Minibinder design against African swine fever virus thymidine kinase

The binder covered a surface of African swine fever virus thymidine kinase made up of the N-terminal segment, a helix bearing aromatic and basic side chains, nearby loops, and a strand toward the C-terminus. The starting design was a 66-residue, three-helix minibinder that met this surface mainly with its first two helices. All structures and binding outcomes here were computed, and none was measured experimentally.

Target sequence: MNIIRKLKPGTISLVLGPMFAGKTTFLIHCIYMLERLEKKVVFIKSTKNTRDKTIKTHSGIQLRPKQCKIIESTQLSDVGSLTDIHAVVIDEAHFFDDLIKCRTWADEEKIIILAGLNASFEQKMFPSIVRIFPYCSWVKYIGRTCMKCNRHNACFNVRKNADKTLILAGGSELYVTCCNNCLKKYIY

Starting binder sequence: FEEEYERVLDRFEEIADDAFEEYDEMMDRGEGPDEATLARLLQRAERETDRILDSMSPEFKEWLAQ

This is the structural model for those sequences.
Amino acid sequence: MNIIRKLKPGTISLVLGPMFAGKTTFLIHCIYMLERLEKKVVFIKSTKNTRDKTIKTHSGIQLRPKQCKIIESTQLSDVGSLTDIHAVVIDEAHFFDDLIKCRTWADEEKIIILAGLNASFEQKMFPSIVRIFPYCSWVKYIGRTCMKCNRHNACFNVRKNADKTLILAGGSELYVTCCNNCLKKYIY
Amino acid sequence: FEEEYERVLDRFEEIADDAFEEYDEMMDRGEGPDEATLARLLQRAERETDRILDSMSPEFKEWLAQ
């Protein structure tokens, strides 16, 4: 609803949704708005996403490197000083086991915006998301239509292979986002 | 400038809210929105926001940068 007024110093905002719904597109828009209001932003991405060295959406939208500092890290604790930074934006937040460290930056009066998956391929919440959730002042759910039927709202991230690893980076080659009816067809 | 700032924030919020309302209405109508749809709607919103920013006085833009 009132997105820009919810992005306040000292707050943590969380964007949830299934794969391929536009969470990264939403974050890029948040960065756009913050920069137009003269806020300095850092974007943090996980080193576990090794396919793309830039921040790109599936539609080809990407951050311009000159506007926003991009930090690639395995852990948030390895990120250096952010003294002159107003906002920290983290994509695929479910990849960071130490996501709770964002509370330190919020205590320093930074604006924190996280995007993460609504659930694993086994319909379980990621532990890092569960842990940060009580400290989020605002939560936005971004949905999409089912990739199999194109008729119903989708919330299920179906992994196409038999790998049981909780964190497995991949795109449409490994995942499809589907509705409950289509999920039942995969199970049955 | 504080009053003008509040009006600008209200306008930017209205623009963003309209984009998300359109996305949600497409979901409700079963029109198959996805990430590409959201990107298109938000890019349109950004262009409208830029037009408003371009209309602002140099003095206000300088104040905003503080």

Each variant was made from the template, meaning the best design up to that point. Substitutions always refer to the binder.

1. Predicted binding after E35Y and E46S was worse than that of the template. In helix 2, E35 had hydrogen-bonded to target T25, T57 and the S59 backbone, whereas tyrosine lay against target F20 and bonded to H58. Serine at 46 kept the hydrogen bond to target H29 but lost the one to Y32. Either loss of polar contacts could have mattered.

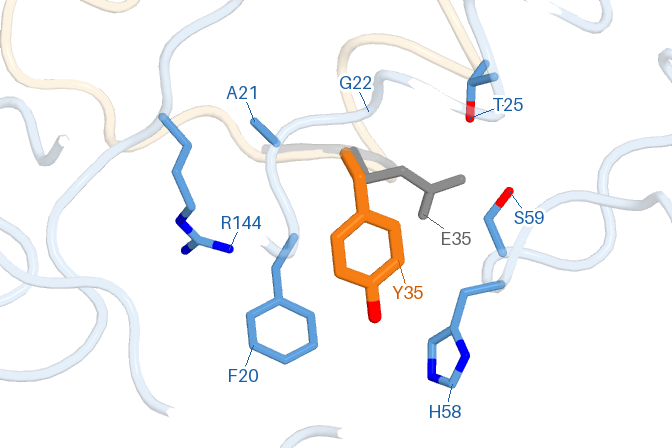
E35Y beside target F20, T25, H58 and S59, with the old side chain in gray, the new one in orange and target residues in blue. In every panel, a dashed line is a polar contact in that particular model; the description keeps to bonds found in a majority of the models.

2. The D17N variant showed essentially unchanged binding in the model and was not kept. This helix 1 residue stayed against target M1 and added a hydrogen bond to its backbone. Binder E13 meanwhile lost its salt bridge to target R5, so gains and losses may have cancelled.

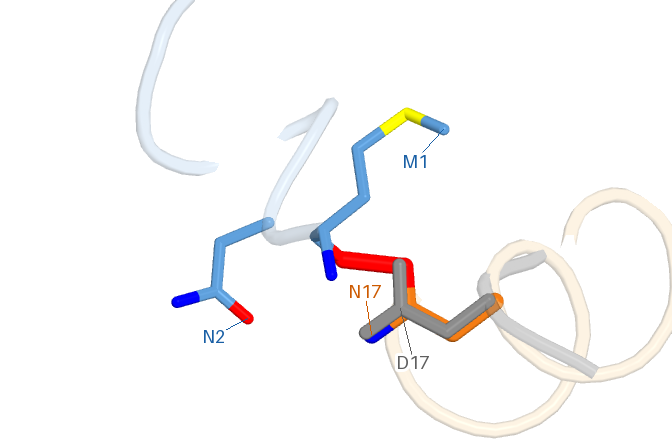
D17N with target M1 and N2.

3. Per the model, M27I probably lowered affinity for the target. The helix 1 methionine had rested on target G143, R144 and N153, while isoleucine met R144 and T145, and binder Y23 lost its bond to the target G143 backbone. A long, flexible side chain may fit this loop better than a branched one.

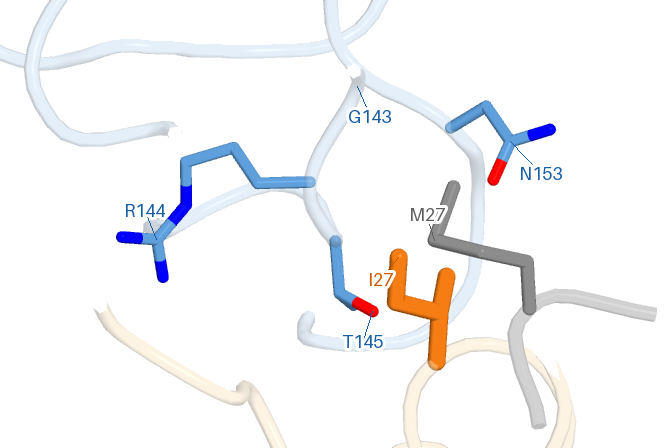
M27I with target G143, R144, T145 and N153.

4. Computed binding after E46M was on par with that of the template, which was retained. Methionine gave up the hydrogen bond to target H29, stayed against Y32 and reached L63. The new nonpolar contact may have offset the lost bond.

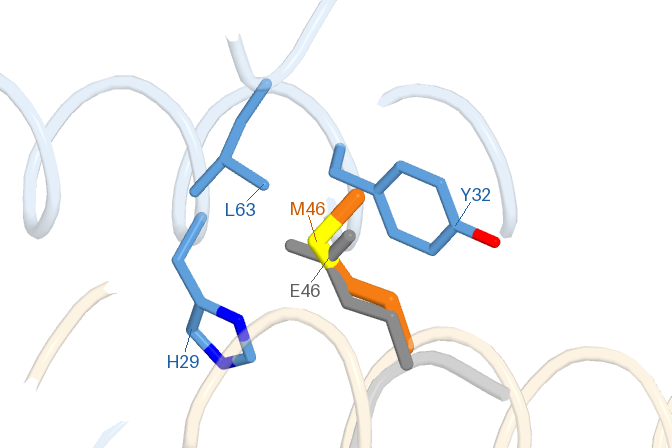
E46M with target H29, Y32 and L63.

5. The variant with E13D and L42F showed better predicted binding and became the template. In helix 1, the shorter aspartate lost the salt bridge to target R5 but hydrogen-bonded to the backbone of I3 and I4 as well as R5. A carboxylate suits the exposed amides at the start of a helix. In helix 2, phenylalanine added target F26 to leucine's contacts with T25 and H29. This variant alone could not apportion the gain.

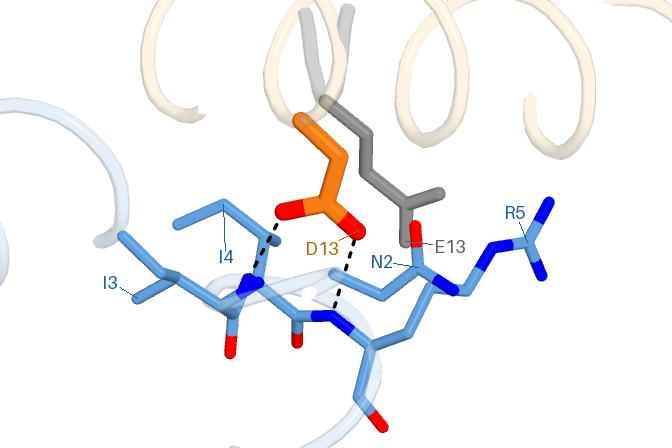
E13D with target N2, I3, I4 and R5.

6. The reversion D13E probably lowered affinity, according to the model. Glutamate regained the salt bridge to target R5 but lost the I3 and I4 backbone bonds, and binder D17 lost its bond to target N2. Because binder F42 stayed in place, the comparison supported a contribution from aspartate itself.

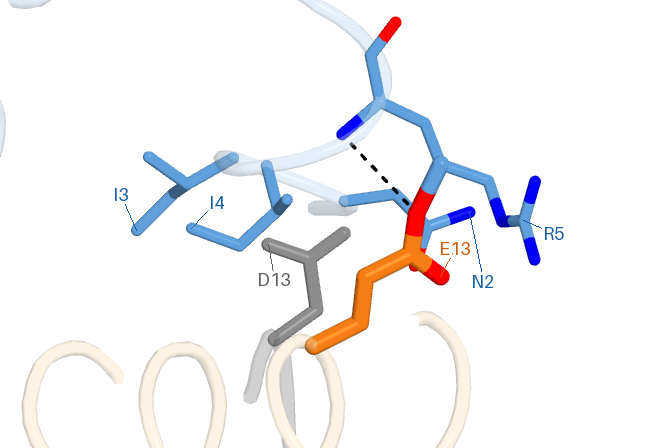
D13E with target N2 through R5.

7. Modelled binding after P33T was better than that of the template, and the substitution was carried forward. This loop residue kept its backbone-to-backbone hydrogen bond with target T145 and gained further backbone bonding there. Proline lacks an amide hydrogen and restricts the chain, so its removal may have eased the pairing.

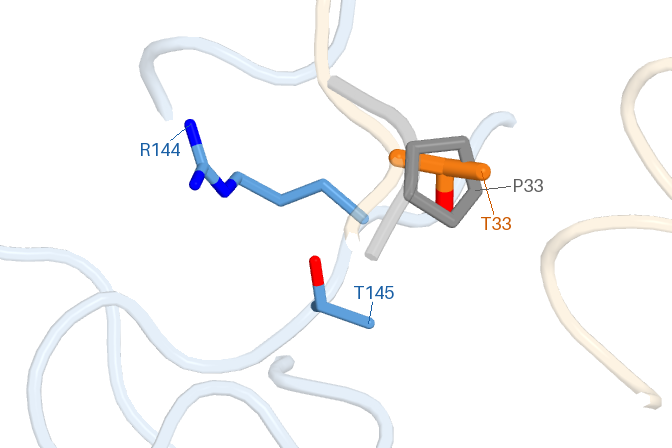
P33T with target R144 and T145.

8. The D13E variant of the new template showed poorer predicted binding. This time glutamate bonded to the target backbone from N2 through R5, but binder L9 lost contact with target I4, and binder D17 again lost its bond to target N2. The longer side chain may have been accommodated at its neighbours' expense.

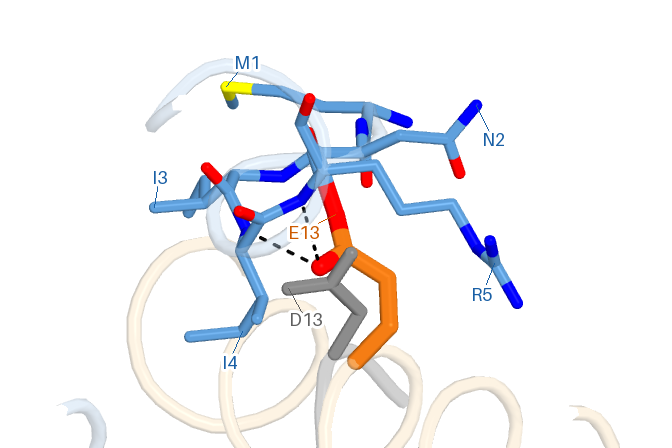
D13E with target M1 through R5.

9. Per the model, F20Y probably boosted affinity, and it entered the template. The helix 1 ring remained against target M1, K140 and I142 and lost contact with F26. A hydroxyl may suit a partly polar site beside a lysine, but no new hydrogen bond appeared, and the contacts did not explain the gain.

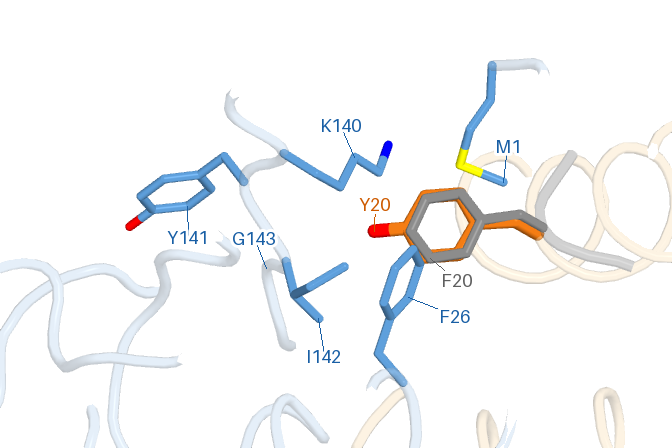
Binder F20Y with target M1, F26, K140 and I142.

10. Predicted binding after A39S matched that of the template, and alanine was retained. This helix 2 position exchanged its contact with target I61 for glancing ones with T25 and L63. The added hydroxyl found no hydrogen-bond partner on the target.

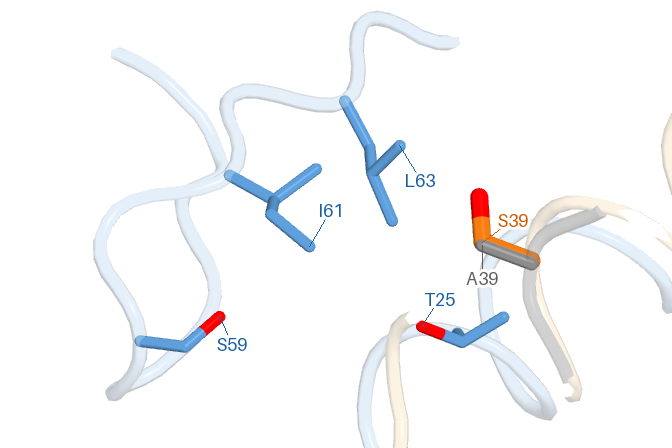
A39S with target T25, I61 and L63.

11. The T33A variant showed slightly better computed binding and became the template. Alanine lost threonine's side-chain hydrogen bond to target T145 but preserved the backbone bonds. This suggested that the earlier gain in the loop came from replacing proline rather than from adding a hydroxyl.

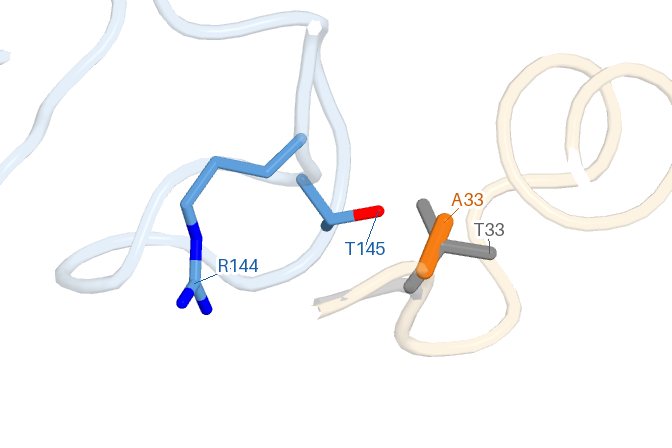
T33A with target R144 and T145.

12. In the model, D10I with G30T probably did not alter affinity, and neither was kept. Isoleucine in helix 1 replaced a salt bridge to target R5 with simple packing, while binder D13 picked up a salt bridge to that arginine. Threonine in the loop leaned on target R151, which glycine had only grazed. Opposing effects could not be excluded.

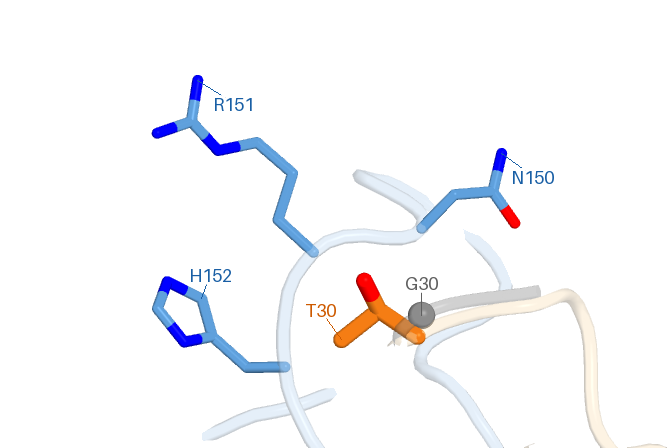
G30T with target N150, R151 and H152.

13. Binding after D13E and Q43A was predicted to be worse than that of the template. Glutamate formed the salt bridge to target R5 but lost the bonds to the I4 and R5 backbone. Alanine in helix 2 removed only a marginal contact with target I61. The earlier reversions made D13E the likelier cause, although Q43A was not tested alone.

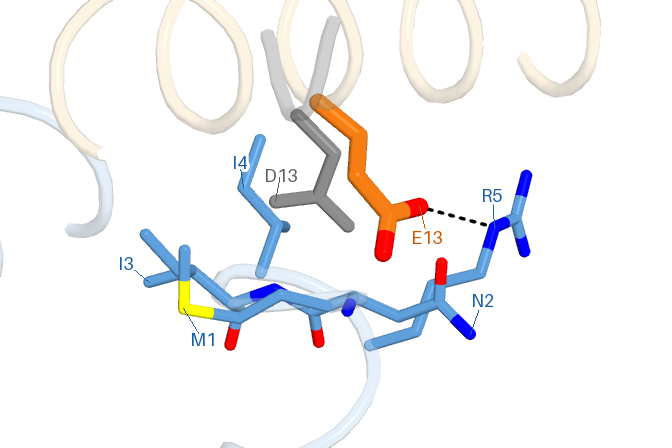
D13E with target M1, N2, I3, I4 and R5.

14. The G30E variant showed slightly poorer modelled binding. Glutamate lay against target R151 without forming a salt bridge, and binder M27 lost contact with target N153. As with threonine, a closer approach from this loop position brought no evident benefit.

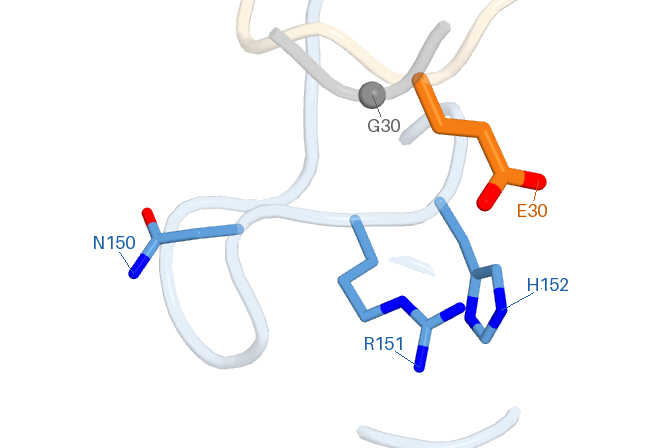
G30E with target N150, R151 and H152.

15. Per the model, E46H probably lowered affinity. Histidine reproduced glutamate's contacts with target H29 and Y32, so these did not explain the decline. Nearby, binder D50 lost its backbone hydrogen bond to target Y32, and the missing negative charge may also have mattered.

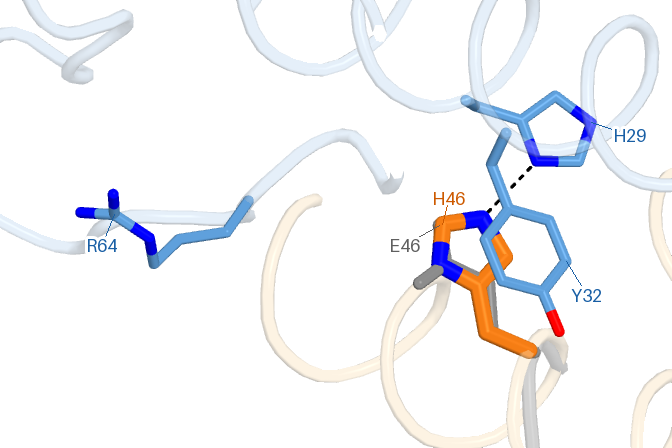
E46H with target H29, Y32 and R64.

16. Predicted binding after D50W was far worse than that of the template. The helix 2 aspartate had hydrogen-bonded to target Y32 and formed a salt bridge with R36, whereas tryptophan found no stable partner. Binder E46 also lost its bond to target H29, and binder F42 its contact with target F26, suggesting that the disturbance spread along the helix.

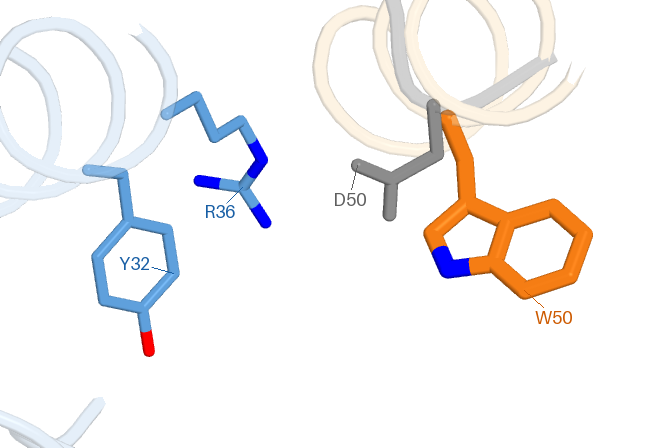
D50W with target Y32 and R36.

17. The E46M variant of this template showed poorer predicted binding. Methionine again lost the hydrogen bond to target H29, but unlike in variant 4 it gained no contact with L63. Binder F42 also parted from target F26, and binder Y20 from target K140. The cost of this substitution apparently depended on the surrounding residues.

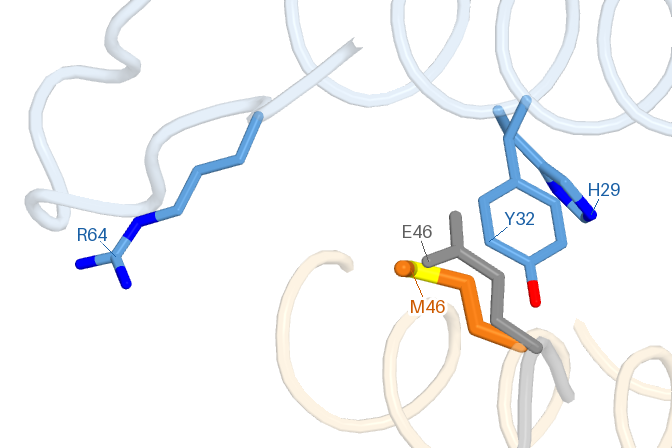
E46M with target H29, Y32 and R64.

The best design was variant 11, which carried E13D, F20Y, P33A and L42F relative to the start. Its predicted binding was far better than that of the starting design, and its interface was modelled with confidence.

Final binder sequence: FEEEYERVLDRFDEIADDAYEEYDEMMDRGEGADEATLARLFQRAERETDRILDSMSPEFKEWLAQ

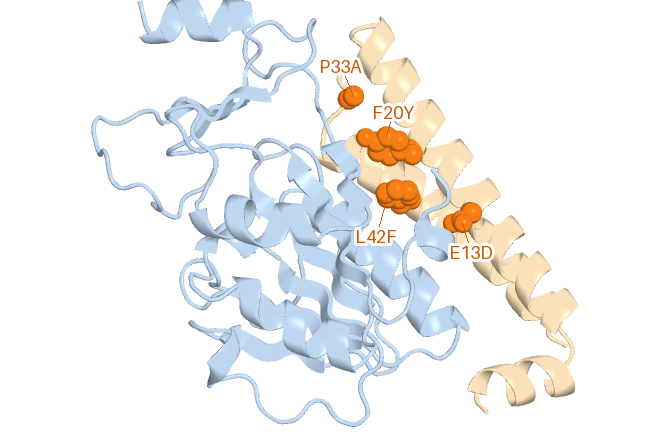
The whole final complex, with the target in pale blue, the binder in pale orange and the side chains that differ from the start as orange spheres.

In binder helix 1, the predictions favored aspartate at 13, bonded to the backbone of target I3, I4 and R5, over glutamate, even when glutamate made a salt bridge. They also favored tyrosine at 20 beside target M1 and K140, and flexible methionine over isoleucine at 27. In the binder loop, they preferred a small residue other than proline at 33, with its backbone paired to target T145, while larger side chains at 30 offered no clear gain.

In binder helix 2, the predictions favored keeping the acids, with E46 facing target H29 and D50 facing target Y32 and R36. Glutamate at 35 and phenylalanine at 42 belonged to the best design, although each position was changed only together with another. The substitution most strongly disfavored was a bulky aromatic in place of the aspartate at 50.